An antibody Fv against a bacterial MarR family transcriptional regulator

The target, a MarR family regulator, had this sequence: MSDQDMIVALHPDPAKQGTRVTKATYDSYRAALLQVIPAGADGVPFTALRELVLPHLPAGLSATTSPGWWTTTVKLDLEARGLIERVPGSKPQMVRRTAT

The starting antibody had this sequence: VH: EVQLVQSGAEVKKPGSSVKVSCKASGGSFINYVSNWVRQAPGQGLEWMGGINLRAGIINYAQKFQGRVTITADESTSTAYMELSSLRSEDTAVYFCARRGLLGGGSMGIWGQGTMVTVSS VL: QSVLTQPPSASGTPGLRVTISCSGSSSNIGLMGVNWYQHLPGTAPKLLIHSDNKRASGVPDRFSGSKSGTSASLAISGLQSEDEADYYCAALDINTEHVVFGGGTKLTVL

The site centred on the target's C-terminal stretch, Arg97 to Thr100, and the helix-to-strand segment from Glu79 to Arg86. The light chain lay along the tail and covered target Leu83, while the heavy chain reached the tail, Ala80 and the loop around Pro12. Residues are numbered sequentially along each chain. All structures and binding changes were computed, and none was confirmed by measurement.

In the first round, heavy-chain Arg99 to Gln made predicted binding far weaker. The arginine, in CDR-H3, had rested against target Thr98 and Thr100 and hydrogen-bonded to the Thr100 backbone. With the shorter, neutral glutamine, no reliable complex emerged, suggesting that reach or positive charge mattered. The starting antibody remained the current lead.

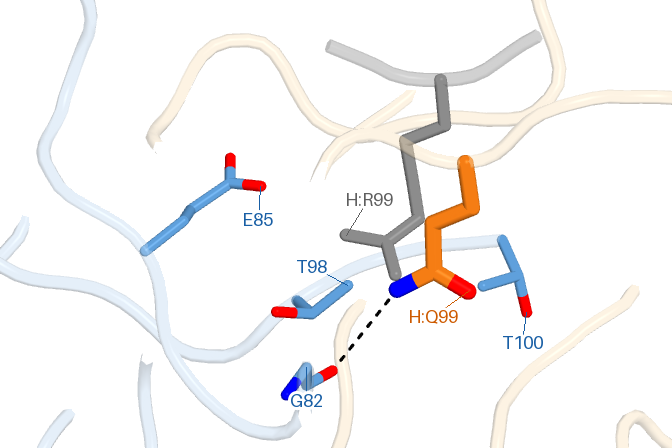
Heavy-chain Arg99 (gray) to Gln (orange) is shown with target Gly82, Glu85, Thr98 and Thr100 (blue). Each close-up shows one of several predicted models, with close polar atoms joined by dashes; some don't hold up in repeat predictions, and the text doesn't count them.

Heavy-chain Arg54 to Asp, Arg99 to Tyr and Leu102 to Ile together ranked far worse. Arg54 had leaned on target Pro12, and Leu102 had grazed target Arg86. The variant's placement was uncertain; removing the charge at position 99 was again a plausible, though unisolated, cause.

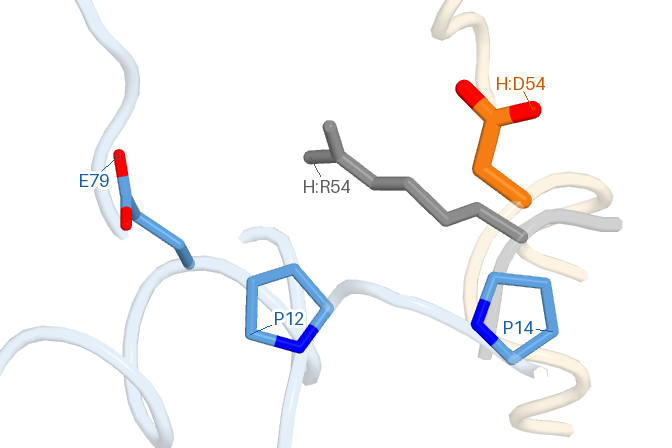
Heavy-chain Arg54 to Asp is shown with target Pro12, Pro14 and Glu79.

Heavy-chain Asn52 to Phe and Gly104 to Tyr, with light-chain Asn35 to Val, were predicted to impair binding severely. The asparagines had hydrogen-bonded to the target's Ala80 backbone and Thr100, respectively. Neither hydrophobic replacement could do that, although no dependable structure showed the consequences.

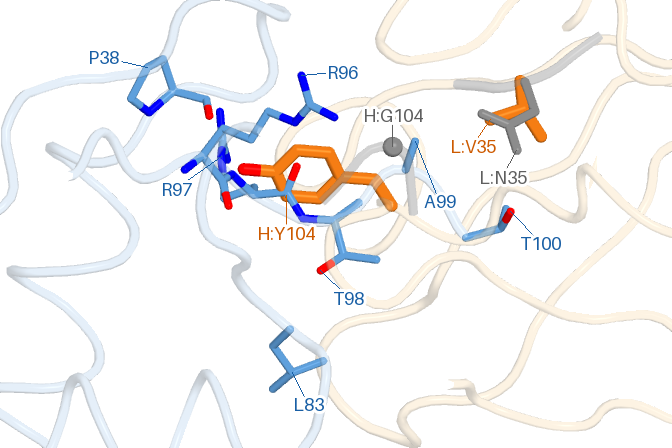
Heavy-chain Gly104 to Tyr and light-chain Asn35 to Val are overlaid on the earlier pose, near target Arg96 to Thr100.

Combining heavy-chain Asn52 to Phe with light-chain Leu31 to Ser and Leu92 to Ile also ranked far worse. Leu31 had lain against target Arg97, and Leu92 against target Thr98 and Thr100. Disturbed packing may have compounded the loss of the asparagine's bond, but the new contacts were unresolved.

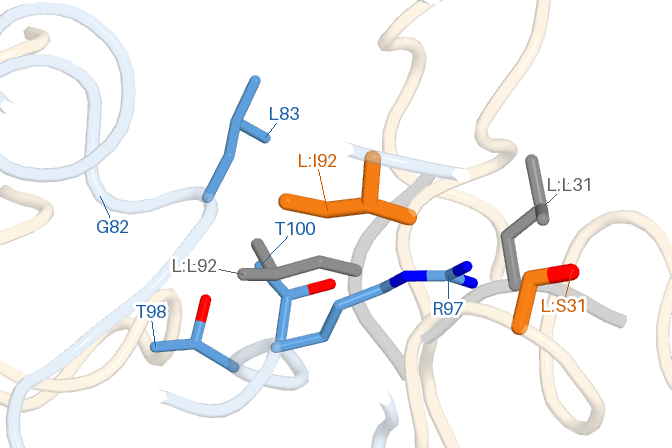
Light-chain Leu92 to Ile and Leu31 to Ser are shown with target Leu83, Arg97, Thr98 and Thr100.

With heavy-chain Arg99 to Lys and Leu101 to Ile, plus light-chain Ala56 to Pro, the modelled interaction got stronger. Lysine kept the threonine contacts, hydrogen-bonded to the backbone of target Ala99 instead of Thr100, and added a salt bridge to target Glu85. Ile101 only brushed the target and Pro56 made no lasting contact, so the charge pair was the likeliest explanation, though untested alone. All three substitutions entered the current lead.

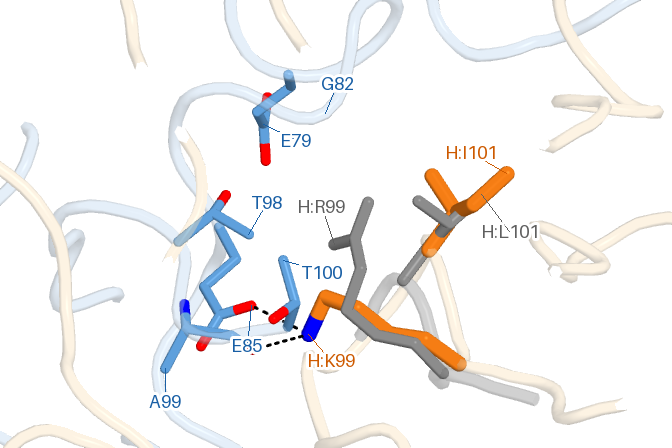
Heavy-chain Arg99 to Lys and Leu101 to Ile are shown with target Glu79, Glu85 and Thr98 to Thr100.

Heavy-chain Arg54 to His and Gly105 to Asp, with light-chain Ala91 to Leu, ranked worse than this lead. Histidine preserved the contacts with target Pro12 and Pro14 and added a bond to the His11 backbone, while Leu91 remained marginal. Asp105 lost the glycine's faint contacts, including target Glu85, and light-chain Met32 left target Leu83. Repulsion between the acids or the lost packing may have contributed.

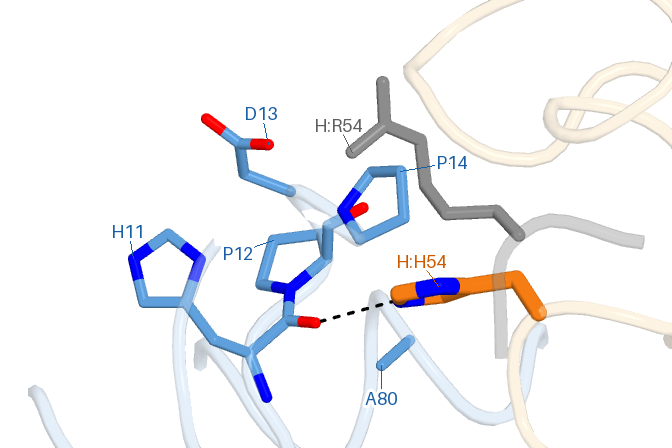
Heavy-chain Arg54 to His is shown with target His11 to Pro14 and Ala80.

Light-chain Gly33 to Phe, Glu97 to Asp and His98 to Phe made predicted binding much weaker. Gly33 had shared a backbone hydrogen bond with target Thr98, Glu97 had touched target Leu83, and His98 had no steady partner. No convincing complex formed, perhaps because a ring at position 33 prevented the backbones from approaching.

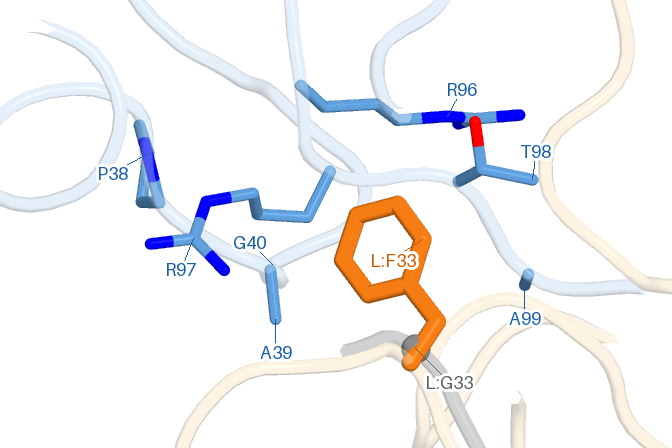
Light-chain Gly33 to Phe is overlaid on the earlier pose, near target Pro38 to Gly40 and Thr98.

Heavy-chain Lys99 to Gln, with light-chain Leu31 to Val and Gly33 to His, ranked far worse. Its geometry was unreliable, but glutamine could not keep the salt bridge to target Glu85, valine offered less reach toward Arg97, and histidine added bulk beside Thr98.

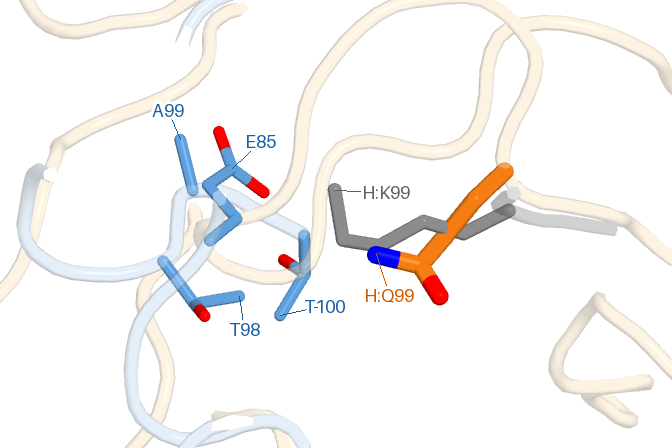
Heavy-chain Lys99 to Gln is overlaid on the earlier pose, near target Glu85 and Thr98 to Thr100.

Light-chain Leu31 to Ser and Asp52 to Thr greatly weakened the modelled interaction, leaving no trustworthy placement. Asp52 had merely skimmed target Ala39 and Gly40, so losing the leucine's packing against target Arg97 seemed the more probable cause.

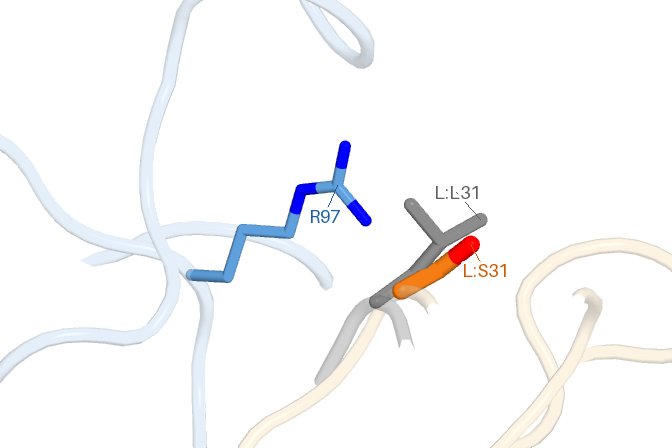
Light-chain Leu31 to Ser is shown with target Arg97.

Heavy-chain Asn52 to Thr and Arg54 to Trp, with light-chain Ser51 to Leu, were predicted to impair binding sharply. The heavy-chain pair had hydrogen-bonded to the target backbone at Ala80 and Pro12, and the serine had sat against target Ala41. Lost bonds or added bulk could have been responsible; the model was too uncertain to tell.

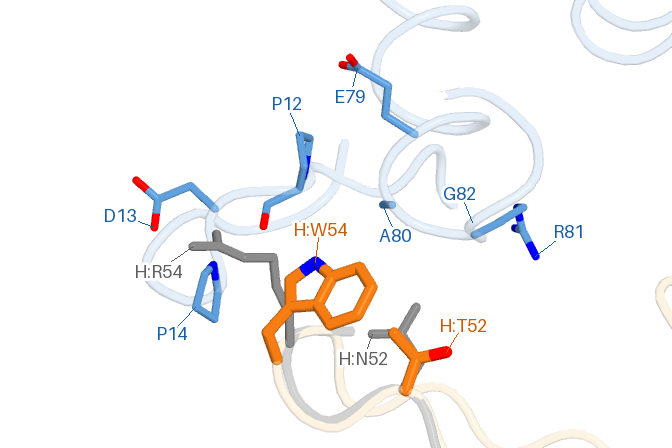
Heavy-chain Arg54 to Trp and Asn52 to Thr are shown with target Pro12 to Pro14 and Glu79 to Gly82.

Heavy-chain Arg54 to Pro and light-chain Leu31 to Glu ranked better, and both joined the current lead. Glu31 retained the backbone bond to target Arg97 and replaced packing with a salt bridge. Proline gave up the arginine's hydrogen bond, but neighbouring heavy-chain Ala55 bonded to the target's Pro12 backbone and met Ala80. Along the tail, heavy-chain Ser106 gained a backbone bond to target Ala99, while heavy-chain Lys99 and light-chain Asn35 lost hydrogen bonds. The new charge pair may have helped outweigh those losses.

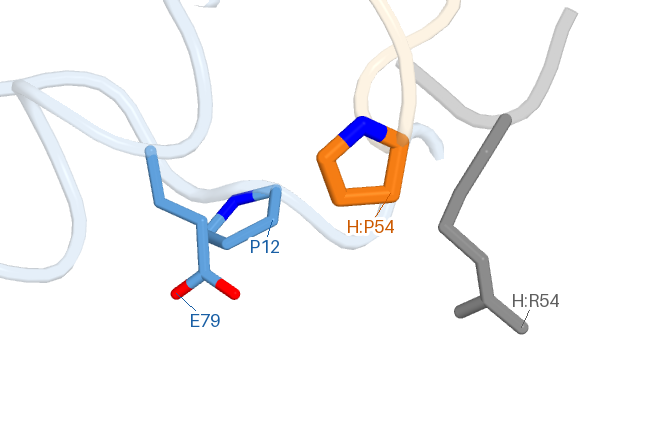
Heavy-chain Arg54 to Pro is shown near target Pro12 and Glu79, with the old antibody overlaid on the new pose.

Predicted binding was far weaker after heavy-chain Ile57 to Phe with light-chain Asn35 to Tyr and Val99 to Ser. Both light-chain residues had nestled against target Thr100, whereas Ile57 had only grazed target Leu10 and Ala80. Resizing the side chains around the tail may have spoiled its fit, though no credible structure was obtained.

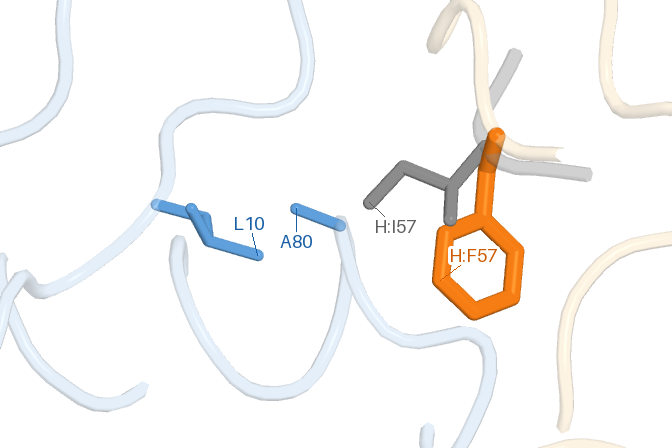
Heavy-chain Ile57 to Phe is overlaid on the earlier pose, near target Leu10 and Ala80.

Heavy-chain Asn52 to Asp and Pro54 to Arg, with light-chain Glu31 to Ala, ranked far worse and could not be placed reliably. Both heavy-chain residues had made only slight contact in the current lead. Alanine could not bridge to target Arg97, which offered one explanation.

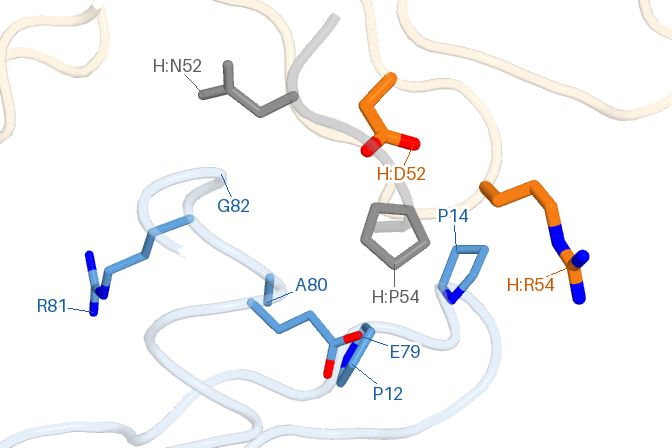
Heavy-chain Pro54 to Arg and Asn52 to Asp are overlaid on the earlier pose, near target Pro12, Pro14 and Ala80.

Light-chain Ala91 to Tyr, Glu97 to Trp and Val99 to Tyr made the modelled interaction far weaker. In CDR-L3, Ala91 and Val99 had bordered target Thr100, and Glu97 had brushed target Arg81 and Leu83. The aromatic rings possibly overfilled this space, but their arrangement remained undetermined.

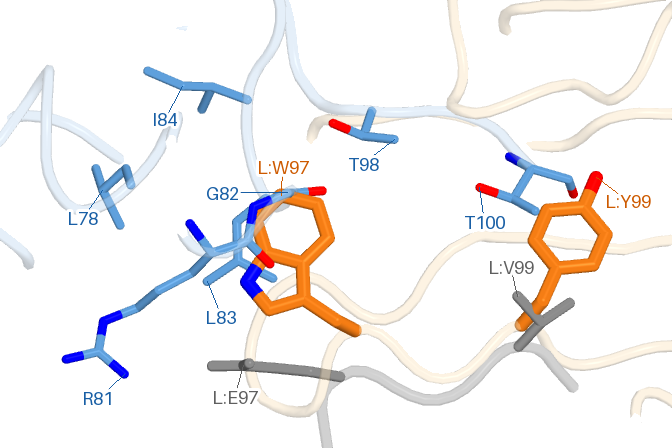
Light-chain Glu97 to Trp and Val99 to Tyr are overlaid on the earlier pose, near target Arg81, Leu83 and Thr100.

Heavy-chain Pro54 to Arg, Ile57 to Glu and Gly103 to Ser were predicted to improve binding, and the variant became the current lead. Arg54 lay along target Pro12 to Pro14 and hydrogen-bonded to the backbones of His11, Asp13 and Lys16, a natural role for its donor-rich guanidinium. Glu57 turned a marginal position into a salt bridge with target Arg81, while Ser103 stayed peripheral. Heavy-chain Ala55 and Ser106 lost their hydrogen bonds. The gain could not be assigned to any one substitution.

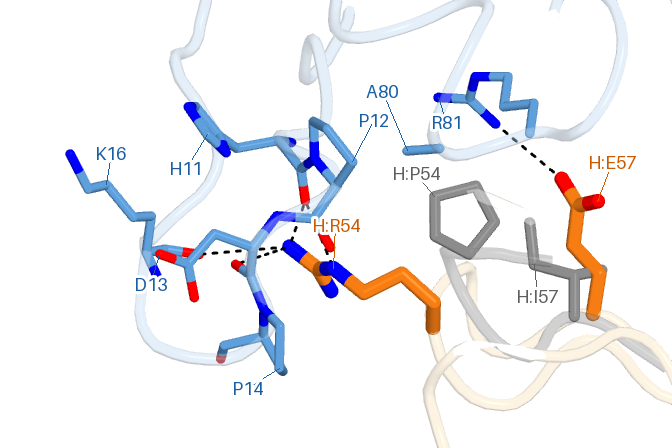
Heavy-chain Pro54 to Arg and Ile57 to Glu are shown near target His11 to Pro14, Lys16 and Arg81, with the old antibody overlaid on the new pose.

Light-chain Glu31 to Leu, made alone, ranked worse. The backbone bond to target Arg97 survived, but the salt bridge reverted to packing, and nearby light-chain contacts shifted, with Met32 leaving target Leu83. This isolated a preference for glutamate, probably reflecting charge complementarity, and Glu31 was kept.

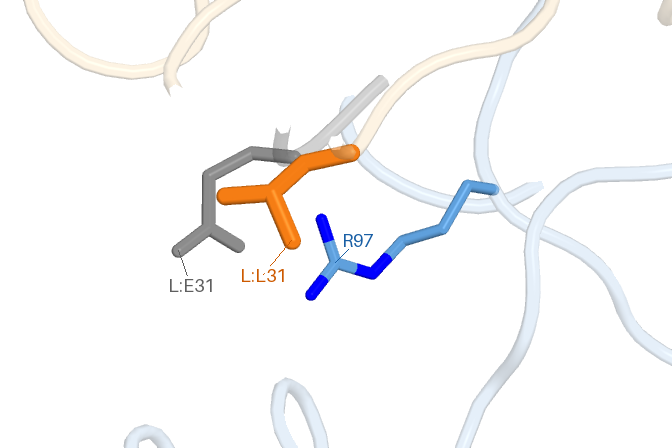
Light-chain Glu31 to Leu is shown with target Arg97.

Heavy-chain Phe29 to Ile made predicted binding stronger and was carried forward. Neither side chain at this CDR-H1 position steadily touched the target. Elsewhere, heavy-chain Ala55 settled against target Arg81, and heavy-chain Gly104 gained a backbone bond to target Arg86. Direct contacts did not explain the result; an indirect adjustment of the loops was possible.

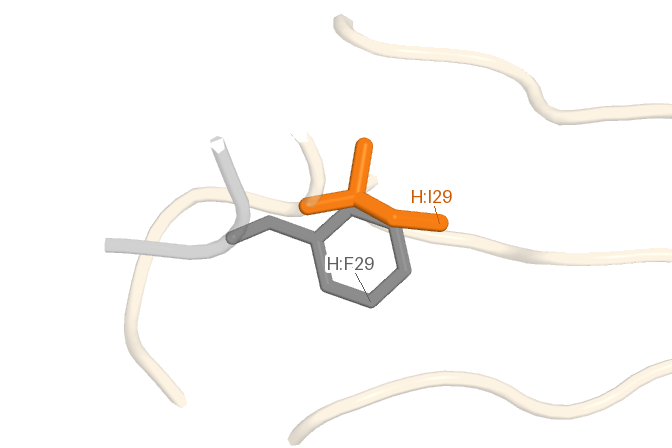
Heavy-chain Phe29 to Ile is shown with no target residue close enough to draw.

Heavy-chain Gly104 to Lys with light-chain Met32 to Ile ranked far worse. The glycine's backbone had bonded to target Arg86 and Arg96, and the methionine had spanned target Leu83, Arg97 and Thr98. No secure model resulted, but lysine among arginines, or a shorter branched chain replacing flexible methionine, could each have been costly.

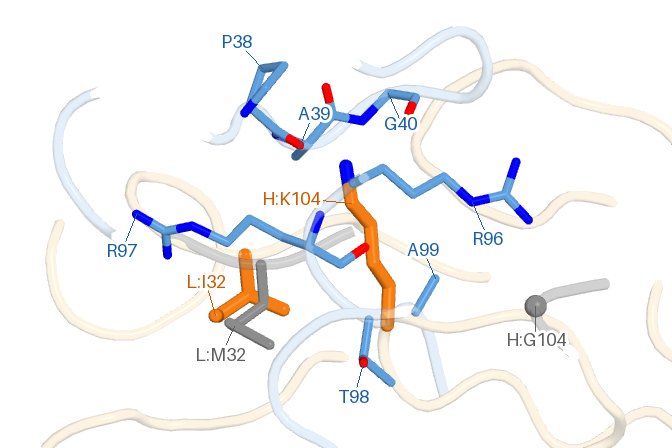
Heavy-chain Gly104 to Lys and light-chain Met32 to Ile are overlaid on the earlier pose, near target Pro38 to Gly40 and Arg96 to Ala99.

The best design ranked far better than the start. It carried heavy-chain Ile29, Glu57, Lys99, Ile101 and Ser103 and light-chain Glu31 and Pro56, with heavy-chain Arg54 restored.

Its sequence was: VH: EVQLVQSGAEVKKPGSSVKVSCKASGGSIINYVSNWVRQAPGQGLEWMGGINLRAGEINYAQKFQGRVTITADESTSTAYMELSSLRSEDTAVYFCARKGILSGGSMGIWGQGTMVTVSS VL: QSVLTQPPSASGTPGLRVTISCSGSSSNIGEMGVNWYQHLPGTAPKLLIHSDNKRPSGVPDRFSGSKSGTSASLAISGLQSEDEADYYCAALDINTEHVVFGGGTKLTVL

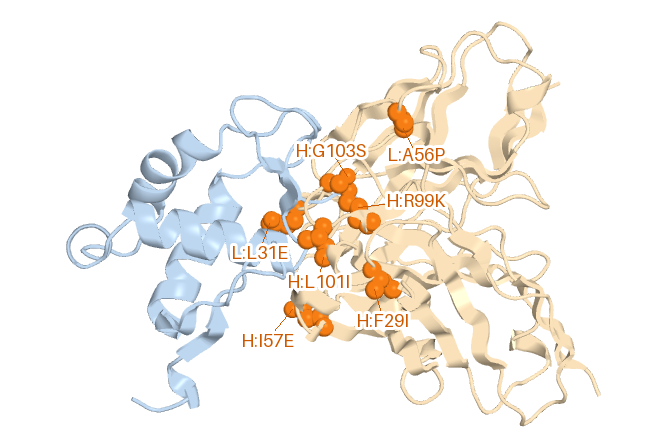
The final complex is shown with the target pale blue, the antibody pale orange and the side chains that differ from the start as orange spheres.

Overall, the predictions favored complementary charges: light-chain Glu31 facing target Arg97, heavy-chain Lys99 facing Glu85, and heavy-chain Glu57 facing Arg81, although only the first was tested alone. Heavy-chain Arg54 and Asn52 supplied hydrogen bonds to the target backbone, though proline at 54 also appeared in an improved design. Away from the interface, isoleucine was preferred to phenylalanine at heavy-chain 29.

The favored designs also kept glycine at light-chain 33 and heavy-chain 104, where backbones met, hydrophobic light-chain Met32 and Ile94 over target Leu83, and compact light-chain Asn35 and Val99 beside Thr100. On evidence drawn mostly from combined substitutions, the changes to avoid were a neutral residue at heavy-chain 99, a small uncharged one at light-chain 31, and added bulk at those glycines or around the target's tail.